Designing a minibinder for a phage transcriptional regulator

Target, a phage transcriptional regulator from Enterobacterales (possibly a single domain): MSPVQFCKQLNGVNINQVNLFLESRHFLYDAEKDIYKSYVWRVHAYARDKYLTESPYIATTGFRQRQCYKIVLLKKGASWLYQQYLKGKLPMKKDWNGEFTHDKYSQVA

Starting binder: MSEEEKELEDILEDLLEILIDLTVEAIKSAKSEEEKERVLDAGIEALAAIIEIVFEKIGNEEREFEVFDEAMDKLMERAKKAQ

Modelled complex:
């Protein structure tokens, strides 16, 4: 599950800003460094394999193949990210109603 | 929290201040933006390692995150002012 996919379960989070938030906390960095105006997210060493990990895959564009990475949220990272949510530190939508809820995705047994 | 755990956090806070100061001084001495980034990354890795070691002993993940977030905020703010 990516950080964005996790935050979709949290009421009011601005999912378009999640990776930028993680960059601001020094969890992610943009490997392209403004070369192509698109983000290629990578995990910083201190967070790698503890909060986040990288899932490599091969992307095909025309006749070219290149190494790409999907950002994967680990258990410790999910705990930290949820704590940021409860403390009101995550980027929120402008029309957010101010409620912190997360049980809309999970089935109540 | 026990009195012993509180004393460990106090000692940790003192060590984190020293580490932050050392990292900022190394950033001031750096000769390129690439070197400043490498120094900052190394400082953050050291902060994370020390905090993790202490909180493995204490066993309080919520408090570990609070201490790490605060230390990170201090380092980033001071590093920004050093430029």
């Amino acid at each position: 599950m990516s950080p964005v996919q996790f935050c979709k379960q949290l009421n009011g989070v601005n999912i378009n800003q999640v990776n930028l938030f993680l960059e601001s906390r020094h969890f992610l960095y943009d490997a392209e460094k403004d070369i192509y105006k698109s983000y290629v997210w990578r995990v910083h060493a201190y967070a790698r394999d503890k909060y986040l990990t990288e899932s490599p895959y091969i992307a095909t564009t025309g006749f070219r193949q290149r190494q790409c990475y999907k950002i994967v949220l680990l258990k410790k990272g999910a705990s930290w990210l949820y704590q940021q949510y409860l403390k009101g530190k995550l980027p929120m939508k402008k029309d957010w109603n101010g409620e912190f809820t997360h049980d809309k995705y999970s089935q109540v047994a | 929290m026990s009195e012993e755990e509180k004393e460990l956090e106090d000692i940790l806070e003192d060590l984190l201040e020293i580490l932050i100061d050392l990292t900022v001084e190394a950033i001031k001495s750096a000769k390129s933006e690439e070197e400043k980034e490498r120094v900052l990354d190394a400082g953050i890795e050291a902060l994370a390692a020390i905090i993790e070691i202490v909180f493995e002993k204490i066993g309080n993940e919520e408090r570990e995150f609070e201490v790490f977030d605060e230390a990170m905020d201090k380092l980033m703010e001071r590093a920004k002012k050093a430029q």

All structures and binding changes here are predictions from a computational model, not measurements.

1. In helix 2 of the starting binder, our first parent, D41 hydrogen-bonds to target H26. What does substituting D to Q at position 41 do? Prediction: Computed binding goes down sharply. The variant cannot be placed reliably on the target, so its contacts offer no explanation.

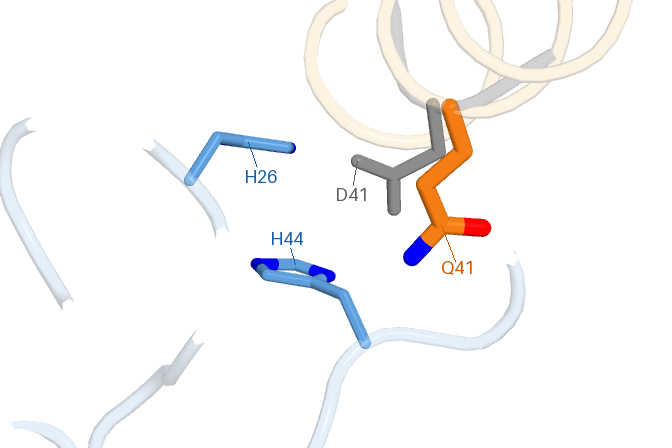
D to Q at position 41 near target H26 and H44, with the variant overlaid on the parent's pose (old side chain gray, new orange, target residues blue). Only one of the repeated predictions is pictured each time, with dashes for its possible hydrogen bonds; the text goes by what most predictions agree on, which may be fewer bonds.

2. D69, in helix 3, holds target R25 through a salt bridge and a backbone hydrogen bond, and hydrogen-bonds to W80 and Q84. How does D to E at position 69 fare? Prediction: It is expected to impair binding severely. No trustworthy pose emerges. The charge is unchanged, so the extra length may be at fault.

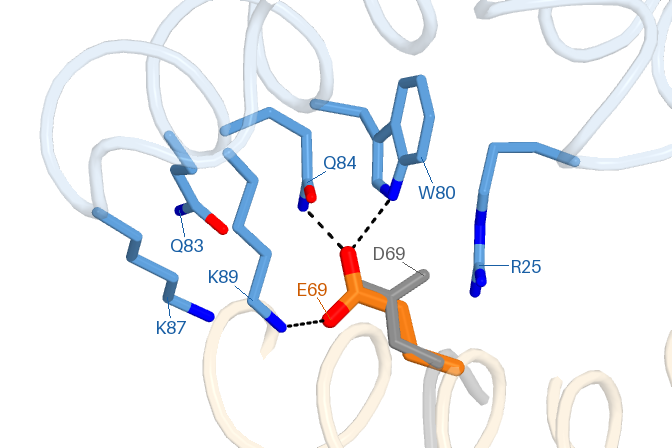
D to E at position 69, with target R25, W80 and Q84.

3. E52, in helix 2, forms a salt bridge with target K50. What follows from E to Y at position 52? Prediction: Computed binding goes down. The tyrosine only grazes K50, and binder E37 loses its salt bridge to target K33. An uncharged ring probably cannot replace the acid's attraction to lysine.

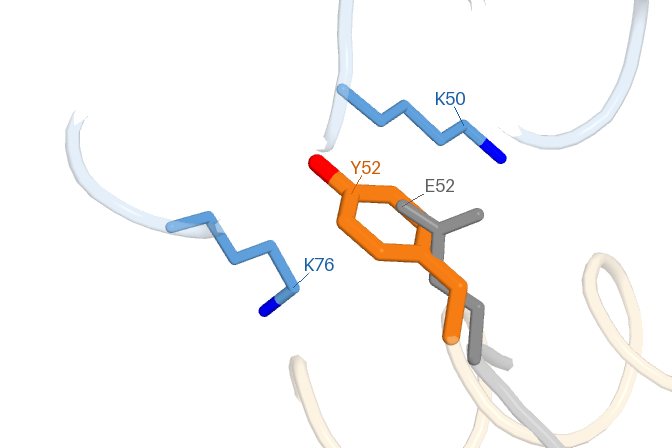
E to Y at position 52, with target K50 and K76.

4. A48, in helix 2, rests against target Y46. What happens with A to F at position 48? Prediction: The substitution is predicted to boost binding, and this variant becomes the parent. The ring contacts target F27, Y46, A47 and K50, probably filling space that alanine leaves empty. Elsewhere, binder D41 now lies against target Y46 and E61 hydrogen-bonds to target S79, while a few contacts lapse.

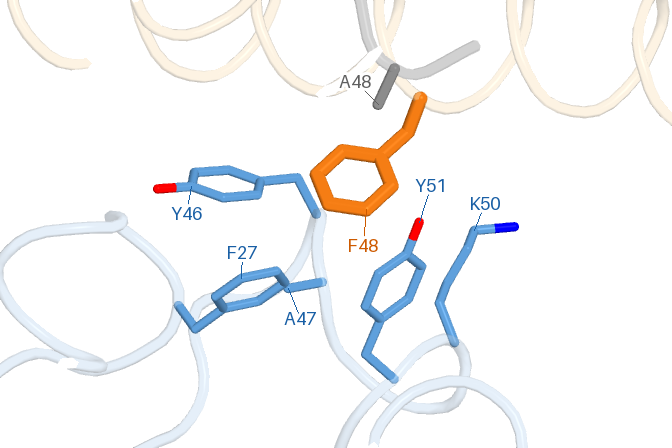
A to F at position 48, with target F27, Y46, A47 and K50.

5. E52 still pairs with target K50 in this parent. What about E to D at position 52? Prediction: Computed binding drops. The shorter acid pairs with target K76 instead. Together with the tyrosine variant, this suggests that both length and charge count here.

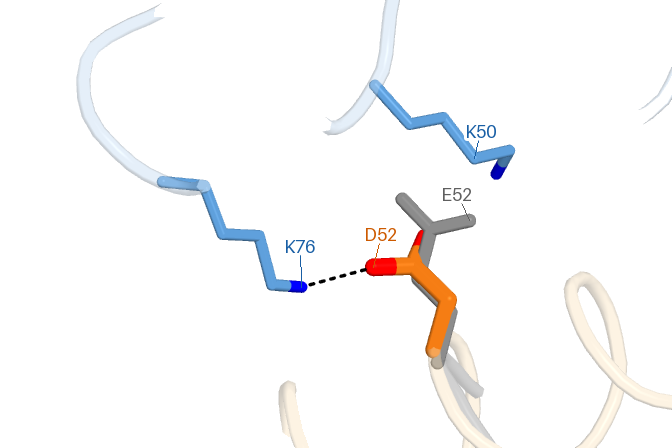
E to D at position 52, with target K50 and K76.

6. F65, in helix 3, sits among target Y51, K76, S79, W80 and Q83. What is the effect of F to G at position 65? Prediction: It is predicted to diminish binding greatly. Glycine scarcely reaches Y51 and W80, and binder E61, E62 and E66 lose polar contacts. Removing the ring likely leaves a cavity, and glycine may also loosen the helix.

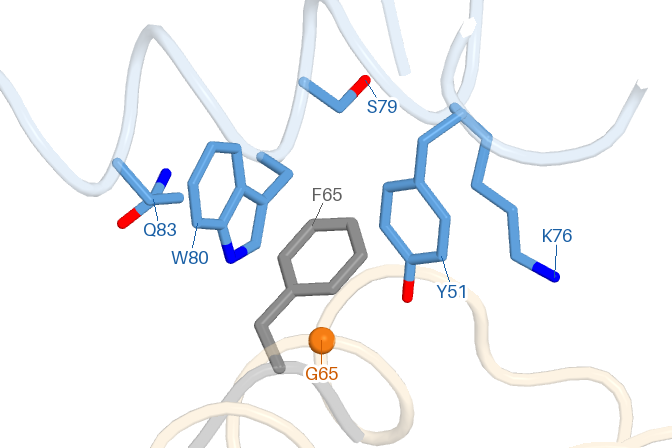
F to G at position 65, with target Y51, K76, S79, W80 and Q83.

7. The parent's M76, in helix 3, leans on target H26. How does M to H at position 76 compare? Prediction: Computed binding goes down. The new histidine hydrogen-bonds to H26, but binder E66 loses its salt bridge to target K87, among other shifts. Flexible, nonpolar packing may suit this spot better than a polar bond.

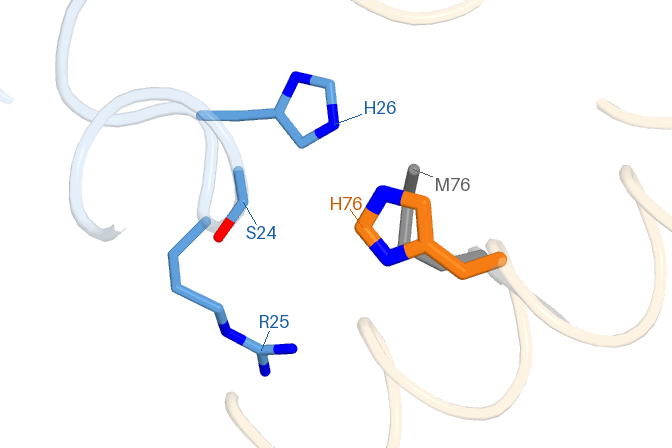
M to H at position 76 near target S24, R25 and H26, with the parent overlaid on the variant's pose.

8. F68, in helix 3, packs against target F27. What comes of adding a hydroxyl, F to Y at position 68? Prediction: This is predicted to impair binding. The ring keeps its F27 contact and gains a hydrogen bond to the backbone of target R25. That bond may not repay the cost of taking the hydroxyl out of water.

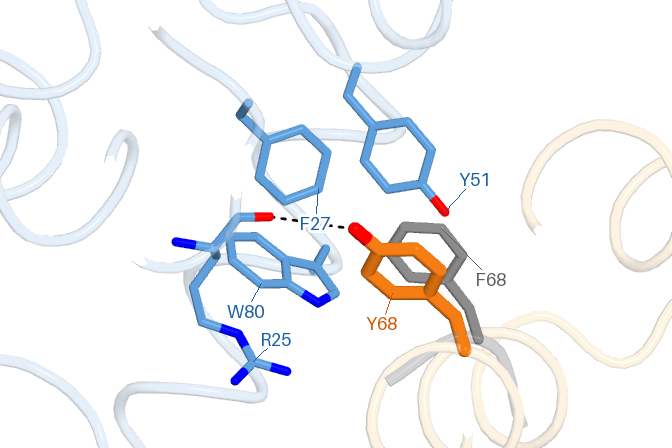
F to Y at position 68, with target R25, F27, Y51 and W80.

9. In the current parent, D69 forms a salt bridge with target R25 and hydrogen-bonds to W80 and Q84. What does D to E at position 69 do in this setting? Prediction: Computed binding again falls steeply. Glutamate keeps its bonds to R25 and W80 but merely touches Q84, and binder E61 and E62 lose hydrogen bonds. The site seems to need aspartate's shorter reach.

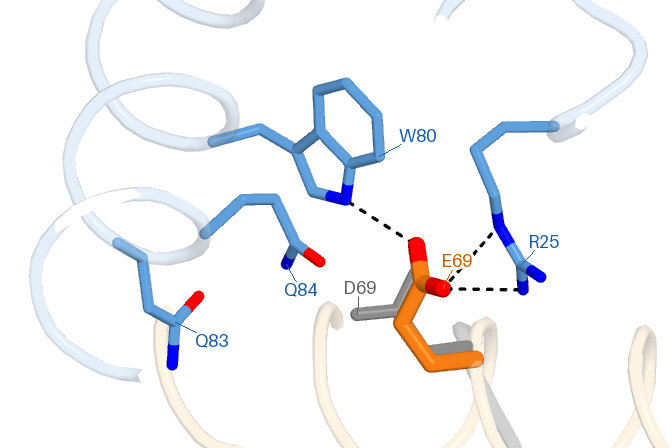
D to E at position 69, with target R25, W80, Q83 and Q84.

10. E45, in helix 2, lies against target Y46. What does reversing its charge, E to K at position 45, do? Prediction: Computed binding stays about the same, and the parent is kept. Lysine also lies against Y46, although binder F48 loses touch with that ring. The contact likely relies on the carbon chain that both side chains share.

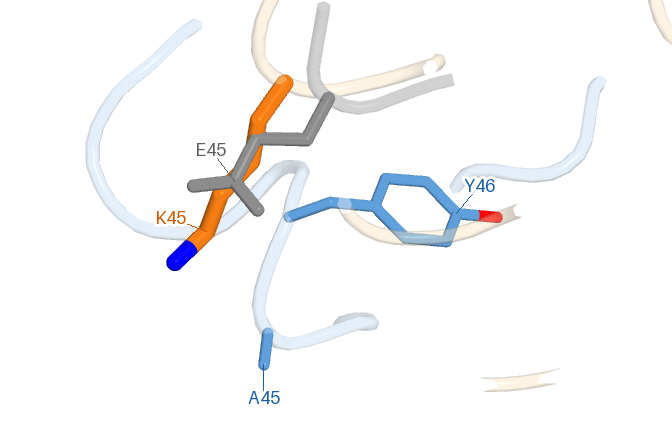
E to K at position 45, with target A45 and Y46.

11. D41, in helix 2, touches target Y46 in this parent. How does D to L at position 41 fare? Prediction: Little change in binding is expected, so the parent stands. Leucine settles against target H44 instead. The acid appears dispensable here, unlike in the glutamine variant, whose parent used D41 for a hydrogen bond to target H26.

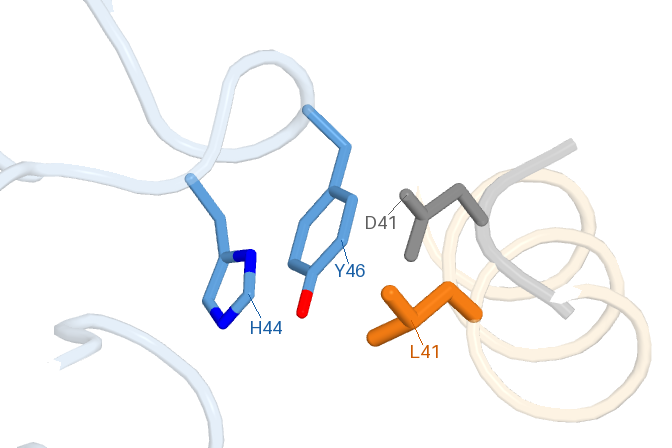
D to L at position 41, with target H44 and Y46.

12. E62, in helix 3, makes a backbone hydrogen bond with target Q83. What happens with E to I at position 62? Prediction: Computed binding holds roughly level, and the substitution is not kept. Isoleucine packs against Q83, perhaps making up for the lost hydrogen bond.

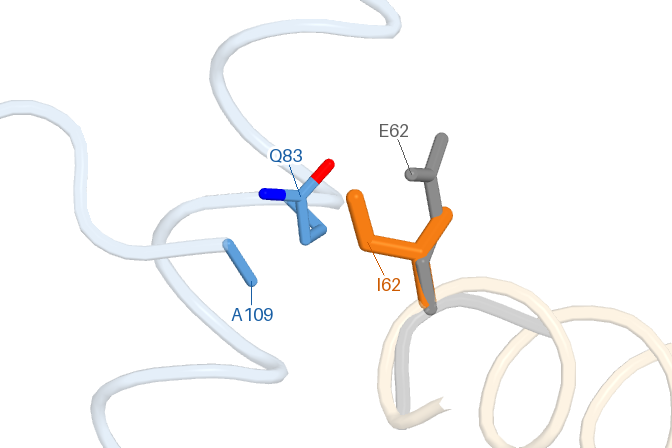
E to I at position 62, with target Q83 and A109.

13. E66, in helix 3, forms a salt bridge with target K87. What follows from E to D at position 66? Prediction: Binding is predicted to be essentially unchanged, leaving the parent in place. The salt bridge survives, probably because the flexible lysine can meet either acid.

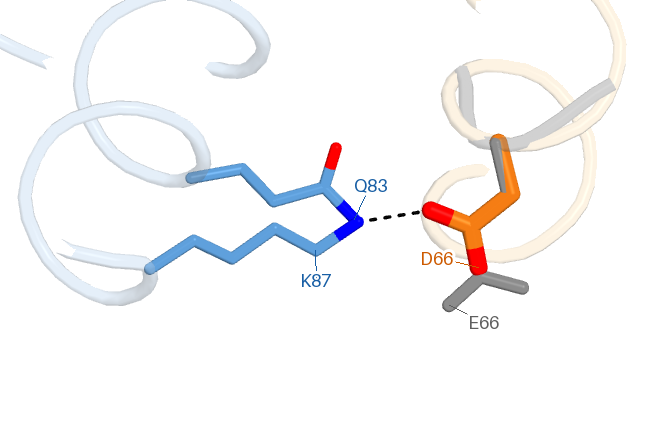
E to D at position 66, with target Q83 and K87.

14. The parent's F65 contacts target Y51, K76, S79, W80 and Q83. What about a larger ring, F to W at position 65? Prediction: Computed binding goes down sharply. Tryptophan hydrogen-bonds to Y51 and touches the other four, but binder F48 loses target A47 and E61 loses its bond to S79. Since glycine also fares badly, the pocket seems sized for phenylalanine.

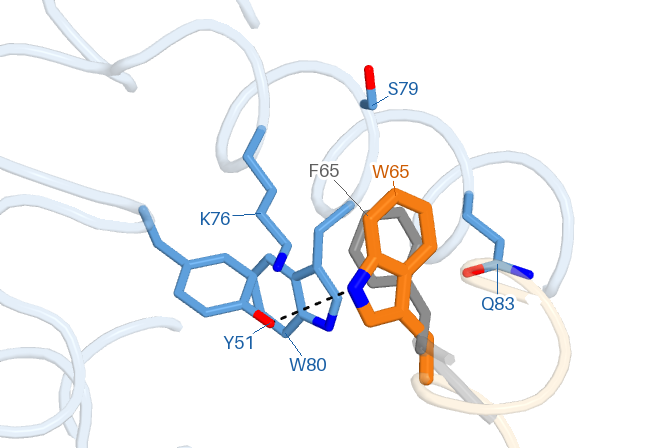
F to W at position 65, with target Y51, K76, S79, W80 and Q83.

15. E61, in helix 3, hydrogen-bonds to target S79. What is the effect of E to L at position 61? Prediction: It is predicted to improve binding, and the variant becomes the parent. Leucine only brushes target K76 and S79, binder F48 loses target F27 and Y46, and binder E52 loses its salt bridge to K50. These contacts do not explain the gain.

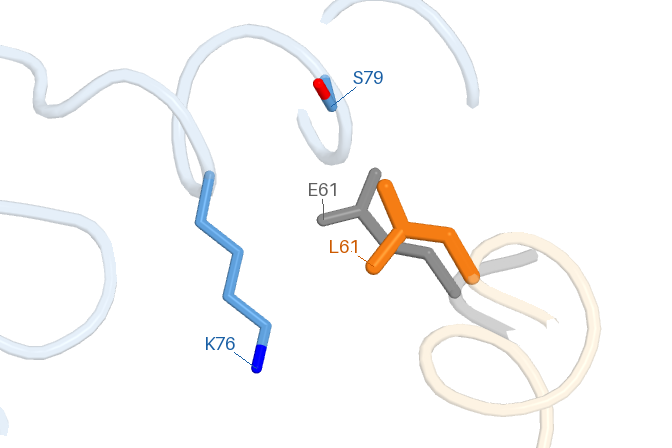
E to L at position 61, with target K76 and S79.

16. M76, in helix 3, still rests on target H26. How does M to E at position 76 compare? Prediction: The substitution is predicted to diminish binding. Glutamate forms a salt bridge with target R25 and a hydrogen bond to H26, while binder E62 loses its bond to target Q83. As with histidine, polar bonds seem a poor trade for methionine's packing.

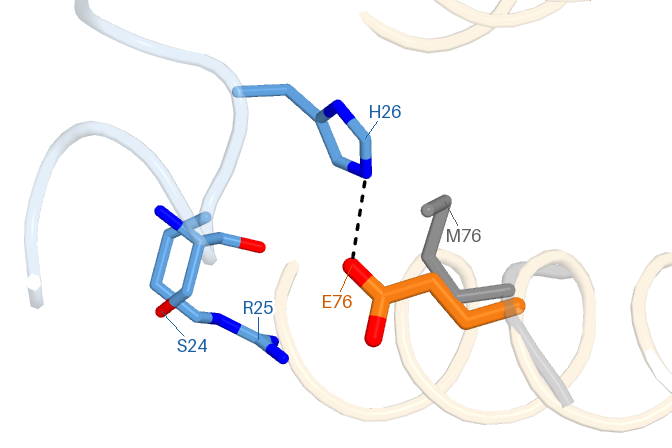
M to E at position 76 near target S24, R25 and H26, with the parent overlaid on the variant's pose.

The best design is variant 15, which carries A to F at position 48 and E to L at position 61. Its interface is modelled with confidence, and its computed binding is far above that of the starting binder.

Final binder: MSEEEKELEDILEDLLEILIDLTVEAIKSAKSEEEKERVLDAGIEALFAIIEIVFEKIGNLEREFEVFDEAMDKLMERAKKAQ

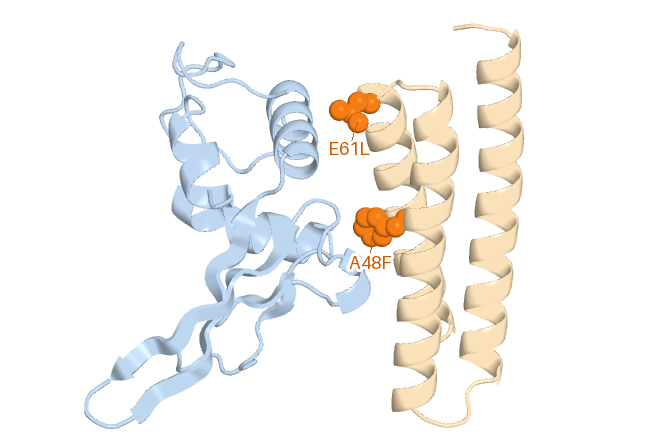
The final complex, with the target pale blue, the binder pale orange and the substituted side chains as orange spheres.

What does this target want? The predictions favor phenylalanine at three binder positions: 65, in the pocket lined by target Y51, K76, S79, W80 and Q83; 68, against target F27 and Y51; and 48, against target A47 and K50. They favor a short aspartate at 69 to engage target R25, W80 and Q84, methionine at 76 against target H26, and leucine over glutamate at 61. Glutamate is the best of the residues tried at 52, although its salt bridge is absent from the final model.

Binder E64, E66 and D73 pair with target K76, K87 and R25, respectively. Of these only 66 is varied, and either acid serves. Lysine at 45, isoleucine at 62 and, with F48 present, leucine at 41 are tolerated.

The predictions argue against glycine or tryptophan at 65, glutamate at 69 and, at least in the starting binder, glutamine at 41. They also discourage trading nonpolar side chains at 68 and 76 for polar ones, since each such variant gains a hydrogen bond yet loses computed binding.